# Shaping a nanobody against a Corynebacterium MGMT family protein

A histidine stands on a helix of the target, an MGMT family protein from Corynebacterium, with a glutamate and a phenylalanine nearby. The binder is a nanobody, edited here one candidate at a time. All structures are computed, and every effect on binding is a prediction drawn from them, not a measurement.

Target sequence: MPVIEQVLDFVDRIPAGQVATYGEIGHAVGCSARQVGRIMRDHGHQTNWWRVVRADGTSTVAEKARPHWITDGLPLTEKGVDLRRI

Starting nanobody: EVQLVESGGGLVQPGRSLTLSCAASGFSVEKALMGWYRQAPGKQRELVAAIKRVITMYADSVKGRFTISRDNAKNSIYLQMNSLRPEDTALYYCARYENDGDGDSKEYWGQGTQVTVSS

Computed backbone of the complex, before any changes:
């Protein structure tokens, strides 16, 4: 399976109430966090993209993601997802 | 101190099964991203399987034959390897991935356990 498909498959398996970081996905599929970010930007639109966050729980698209985070029941901070409470 | 100790490797005939174990200490496996990697002579280390909570991932070459699992009570992960083939021969490593908050990652590795599949 090409690395792009592996990233998208991982992301689509993240259930409501959970997230993964770019680094975790990269480690799990064998590519860099930066490459995961590029894949999500270019190909991630129809996946559970809001469940992918930075290592500190923030997101460059936090405004667009926040309604999804609320619907998922994720614990939140002012700037993102509270990774300590998951 | 984080420690990862693999066991269960050995010499087996093609078509047989083995179970690898990785006992972890110094952290909880429950929420961690953990994985099994392997390195054959003259090749780069490659991902075999990964687990984080309920999410599992497998390399295409082992999908359907290998199963990764976690036992939180024993603080361990396992790799069930069925229908073994000579190309599965490698040194198998348990690994833990950690985010450090800076955007960098840190990886912890065990010493590895040898699996040899030969007639």
């Amino acid at each position: 399976m090409p690395v792009i498909e592996q990233v998208l498959d991982f992301v689509d398996r993240i259930p409501a109430g959970q997230v993964a970081t770019y680094g975790e996905i990269g480690h799990a599929v064998g590519c860099s966090a930066r490459q995961v970010g590029r894949i999500m930007r270019d190909h991630g639109h129809q996946t559970n993209w809001w469940r992918v966050v930075r290592a500190d729980g923030t997101s460059t698209v936090a405004e667009k993601a926040r309604p999804h985070w609320i619907t998922d029941g994720l614990p939140l901070t002012e700037k993102g997802v509270d990774l300590r409470r998951i | 101190e984080v420690q990862l100790v693999e066991s269960g490797g050995g010499l087996v005939q093609p078509g047989r099964s083995l179970t690898l174990s990785c006992a972890a200490s110094g952290f909880s496996v429950e929420k961690a991203l953990m994985g099994w990697y392997r390195q054959a002579p003259g090749k780069q280390r490659e991902l075999v399987a990964a687990i984080k909570r309920v999410i599992t991932m497998y390399a295409d070459s082992v999908k359907g034959r290998f199963t990764i699992s976690r036992d939180n009570a024993k603080n361990s992960i396992y790799l069930q390897m069925n229908s073994l083939r000579p190309e599965d021969t490698a040194l198998y490593y348990c690994a833990r991935y950690e985010n450090d908050g800076d955007g960098d990652s840190k990886e912890y590795w065990g010493q590895g356990t040898q699996v040899t599949v030969s007639s």

Numbering runs sequentially along each chain and follows no antibody scheme. The starting nanobody, the current lead at the outset, has no reliably modelled position on the target.

## The CDR3 base and CDR2 flank

Tyr97Ile, at the base of CDR3, gives a poorer predicted binder. A branched aliphatic side chain replaces an aromatic ring and its hydroxyl, but neither complex is modelled reliably enough for contacts to explain the loss.

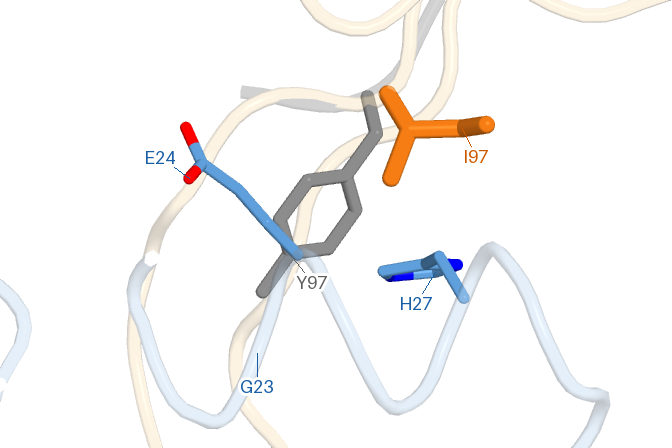
Tyr97Ile near target Gly23, Glu24 and His27, with the old side chain gray, the new one orange and target residues blue. These views use one predicted model apiece and draw its polar contacts as dashes; a bond that most other predictions lack is treated as absent in the text.

With Met57Ile in CDR2, predicted affinity decreases. Isoleucine is less flexible than methionine, although the still uncertain placement offers no structural explanation. The starting nanobody remains the current lead.

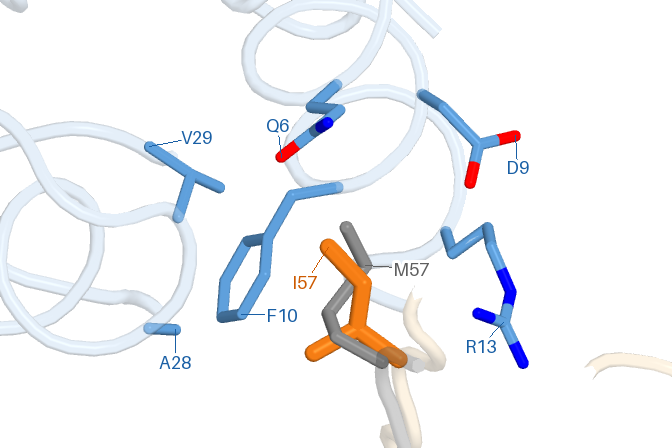
Met57Ile near target Gln6, Phe10 and Arg13.

## CDR2 and CDR3 against the target's loops

Arg53Asn/Gly101Glu is expected to enhance affinity. The nanobody now adopts a well-defined position, in which Asn53 of CDR2 lies against target Gln18 and hydrogen-bonds to it, a natural pairing of two amides. Glu101 in CDR3 only grazes target Ala55 and Asp56. Neither edit can be credited alone, and both enter the current lead.

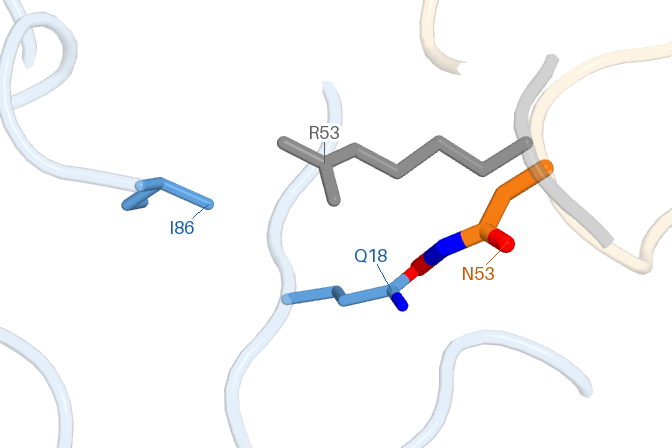
Arg53Asn with target Gln18 and Ile86.

Asn99Glu in CDR3 makes a far better predicted binder and is carried forward. The asparagine rests against target Thr21 and Ala55, whereas the glutamate hydrogen-bonds to Thr21 and meets Gly23. Binder Lys31 also gains contact with target Ile86. The extra methylene plausibly brings a strong acceptor within comfortable reach of the threonine.

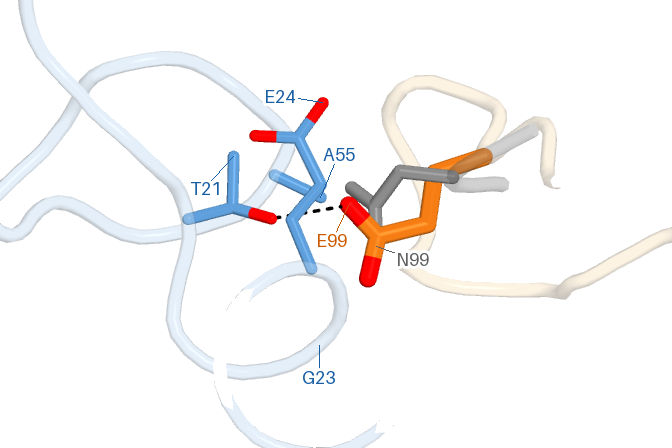
Asn99Glu among target Thr21, Gly23, Glu24 and Ala55.

Ala50Tyr/Glu99Asp is predicted to be severely damaging and is discarded. In the current lead, Ala50 of CDR2 brushes target Ala28 while binder Glu99 bonds to target Thr21; the candidate has no dependable binding geometry at all. Tyrosine may crowd the helix, the shorter aspartate may fail to reach its partner, or both.

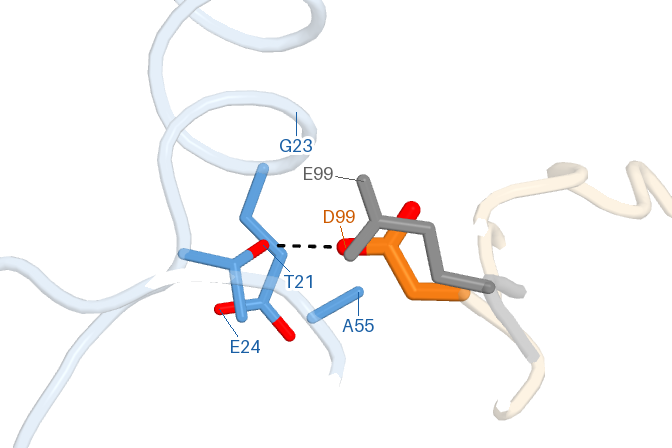
Glu99Asp among target Thr21, Gly23, Glu24 and Ala55.

## The helical face and its margins

Predicted affinity increases with Lys52Leu in CDR2, which joins the current lead. Lysine contacts target Ala20 and forms a salt bridge with target Glu24. Leucine gives up both but still lies against Glu24 and reaches target Phe10, while binder Lys31 loses its contact with target Ile86. Covering an aromatic ring seems worth more here than an ion pair, whose partners must shed water to meet.

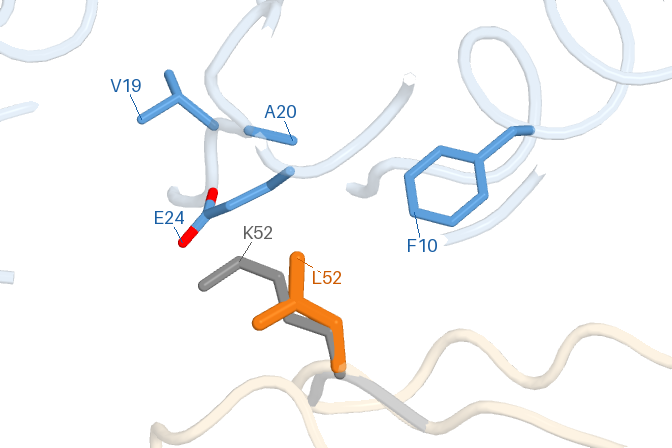
Lys52Leu beside target Phe10, Ala20 and Glu24.

Asp100Glu in CDR3 leaves predicted affinity about the same and is not retained. Either acid only skims target Ala55. A hydrogen bond from binder Glu107 to target His27 disappears without evident cost.

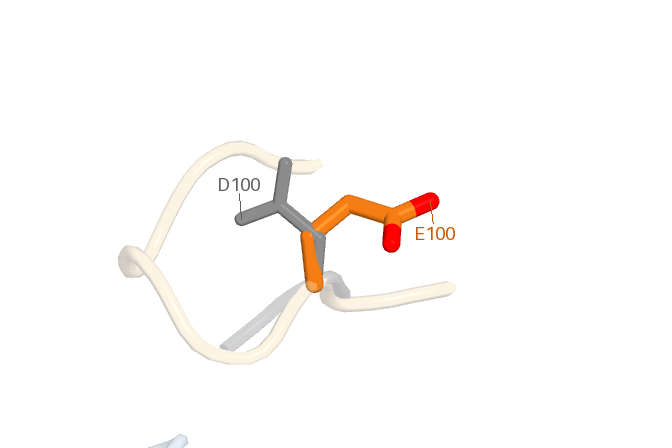
Asp100Glu, with no target residue close enough to draw.

Glu107Leu, also in CDR3, is predicted to be advantageous and is kept. Glutamate both touches target His27 and hydrogen-bonds to it; leucine preserves only the packing. Binder Tyr97 meanwhile gains a hydrogen bond to the backbone of target Gly23. Leucine may suit this site because it covers the histidine ring without partly burying a charge.

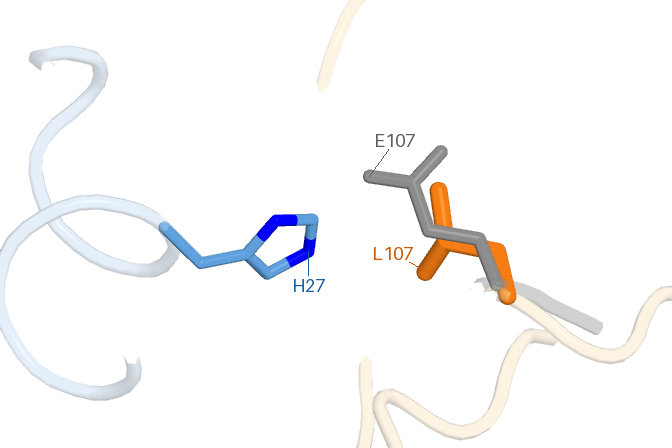
Glu107Leu beside target His27.

Asp100Tyr is predicted to be tolerated, with no gain, so aspartate stays. Even the large ring makes only glancing contact with target Ala55. The bond from binder Tyr97 to target Gly23 is lost, suggesting that it contributes little by itself.

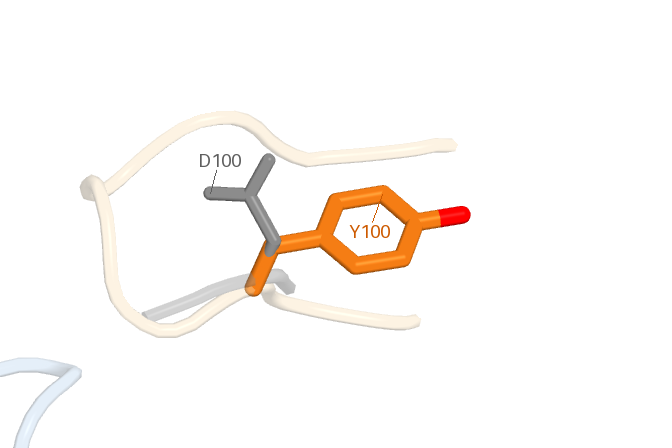
Asp100Tyr, with no target residue near enough to show.

Ser28Thr in CDR1 has no appreciable effect on predicted affinity, and the current lead stands. Neither residue makes lasting contact with the target, so the added methyl group presumably has nothing to cover.

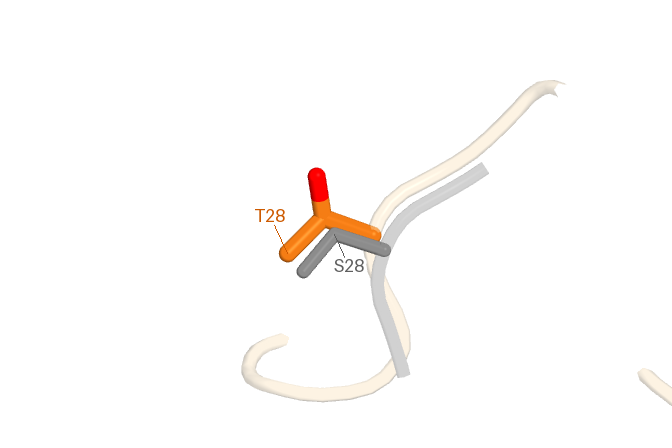
Ser28Thr, with no target residue within drawing range.

Tyr97Glu is expected to reduce affinity greatly and is rejected. Tyrosine spreads across target Gly23, Glu24 and His27 and bonds to the Gly23 backbone. Glutamate still touches the latter two, but places its negative charge beside that of Glu24. Target His27 also loses a hydrogen bond from binder Tyr37 and gains one from binder Ser105. Repulsion is a likely factor, yet uncharged isoleucine also fares worse in the starting nanobody, so the broad ring itself probably matters.

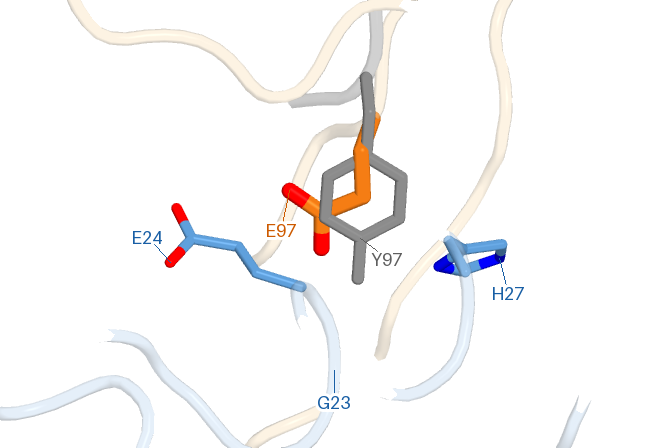
Tyr97Glu against target Gly23, Glu24 and His27.

## The CDR2 loop and the CDR3 rim

Predicted affinity holds roughly steady with Asn53Asp/Thr56Gln in CDR2, and the pair is not adopted. Aspartate stays against target Gln18 but loses the hydrogen bond, so that bond may be dispensable. Binder position 56 bonds to target Arg13 through its own backbone, which glutamine supplies as readily as threonine.

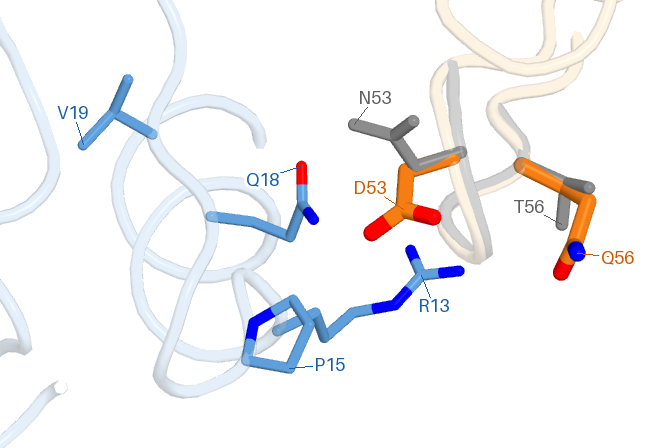
Asn53Asp/Thr56Gln with target Arg13, Pro15 and Gln18.

Asp100Ser gives neither a better nor a poorer predicted binder and is set aside. Serine, like aspartate, scarcely reaches target Ala55. Acidic, aromatic and small polar residues thus behave alike here, as expected at the edge of an interface.

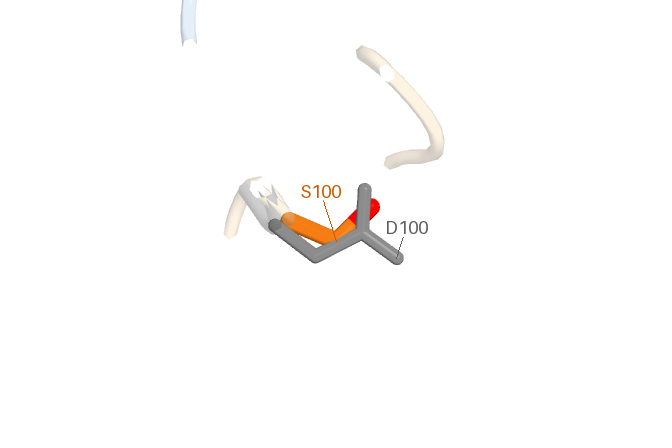
Asp100Ser, with no target residue close enough to appear.

Predicted affinity decreases sharply with Leu52Thr, so leucine remains. Threonine keeps contact with target Phe10 but no longer reaches Glu24, and binder Asn53 stops packing against target Gln18. Of the side chains tried here, only leucine spans both Phe10 and Glu24, which may explain its advantage.

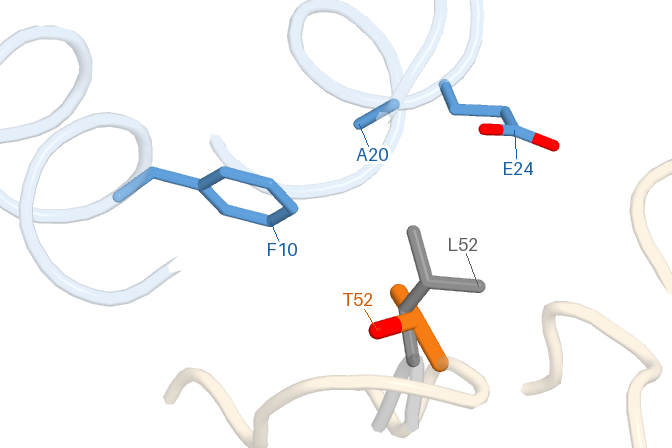
Leu52Thr beside target Phe10, Ala20 and Glu24.

Asn53Arg/Gly103Thr yields a poorer predicted binder and is dropped. Arginine touches target Gln18 without asparagine's hydrogen bond, and threonine in CDR3 loses glycine's faint contact with target Ala55. Because the Asp53 candidate tolerates losing the same bond, arginine's bulk or charge, or reduced CDR3 flexibility, is a likelier cause.

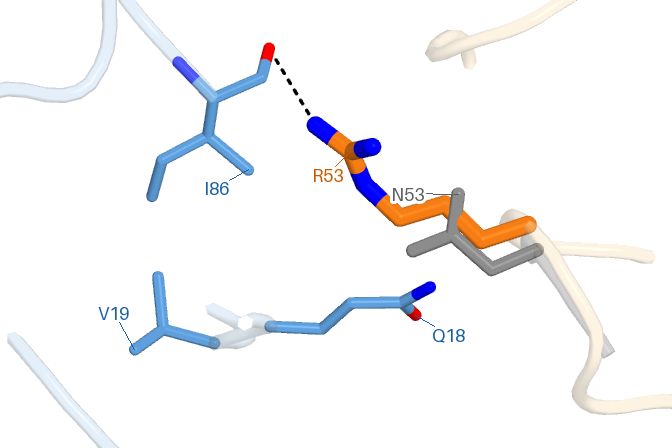
Asn53Arg with target Gln18, Val19 and Ile86.

Asn53Leu/Leu107Tyr is predicted to be highly damaging, leaving the current lead unchanged. Leucine contacts target Gln18 without a hydrogen bond, while tyrosine keeps the packing on target His27 and adds one. Elsewhere, binder Val54 parts from target Pro15, and binder Asp60 and Tyr97 lose their bonds to the backbones of target Met1 and Gly23, respectively. Such scattered losses suggest that the whole nanobody shifts, though either edit could be responsible.

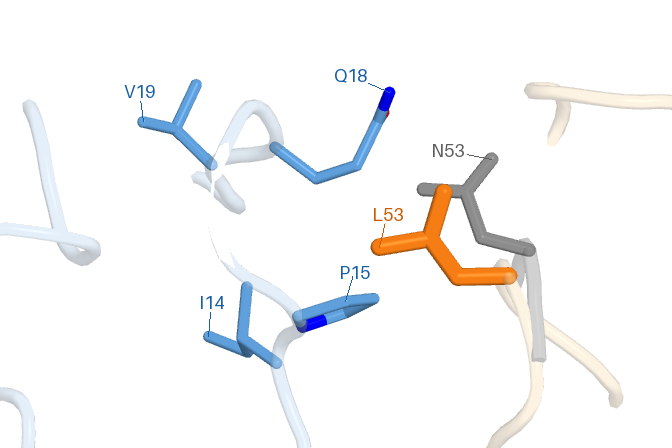
Asn53Leu near target Ile14, Pro15 and Gln18.

## The whole interface

The best candidate carries Lys52Leu/Arg53Asn/Asn99Glu/Gly101Glu/Glu107Leu. It is a far better predicted binder than the starting nanobody, with a well-defined modelled interface.

Final nanobody: EVQLVESGGGLVQPGRSLTLSCAASGFSVEKALMGWYRQAPGKQRELVAAILNVITMYADSVKGRFTISRDNAKNSIYLQMNSLRPEDTALYYCARYEEDEDGDSKLYWGQGTQVTVSS

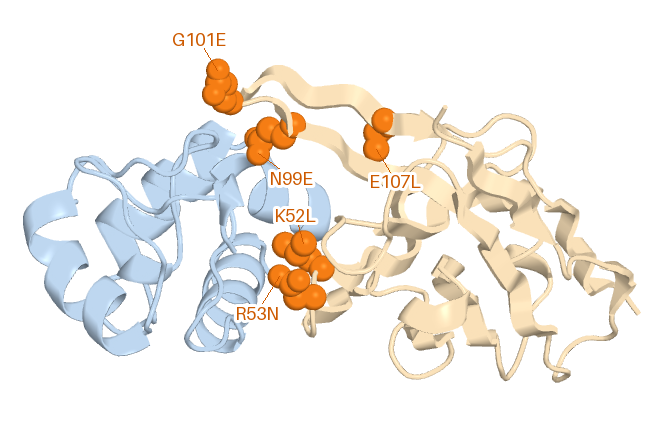
The final complex, with the target pale blue, the binder pale orange and side chains that differ from the start as orange spheres.

The predictions favor aromatic and aliphatic side chains over the target's helices. Binder Tyr97 and Leu107 surround target His27 together with binder Leu33 and Tyr37. Binder Leu52 bridges target Phe10 and Glu24, with binder Ile55 and Met57 adding cover to the phenylalanine.

Against the target's loops, they favor polar groups of suitable length: glutamate at binder position 99 to reach target Thr21, and probably a compact asparagine or aspartate at 53 beside target Gln18. Binder positions 28 and 100, and apparently 56, accept the substitutions tried.

They disfavor replacing the ring at binder position 97, especially with an acid beside target Glu24, shortening 52 to threonine, or placing isoleucine at 57. Paired edits also caution, less conclusively, against bulky residues at 50, 53 and 107, a shorter acid at 99, and threonine at 103.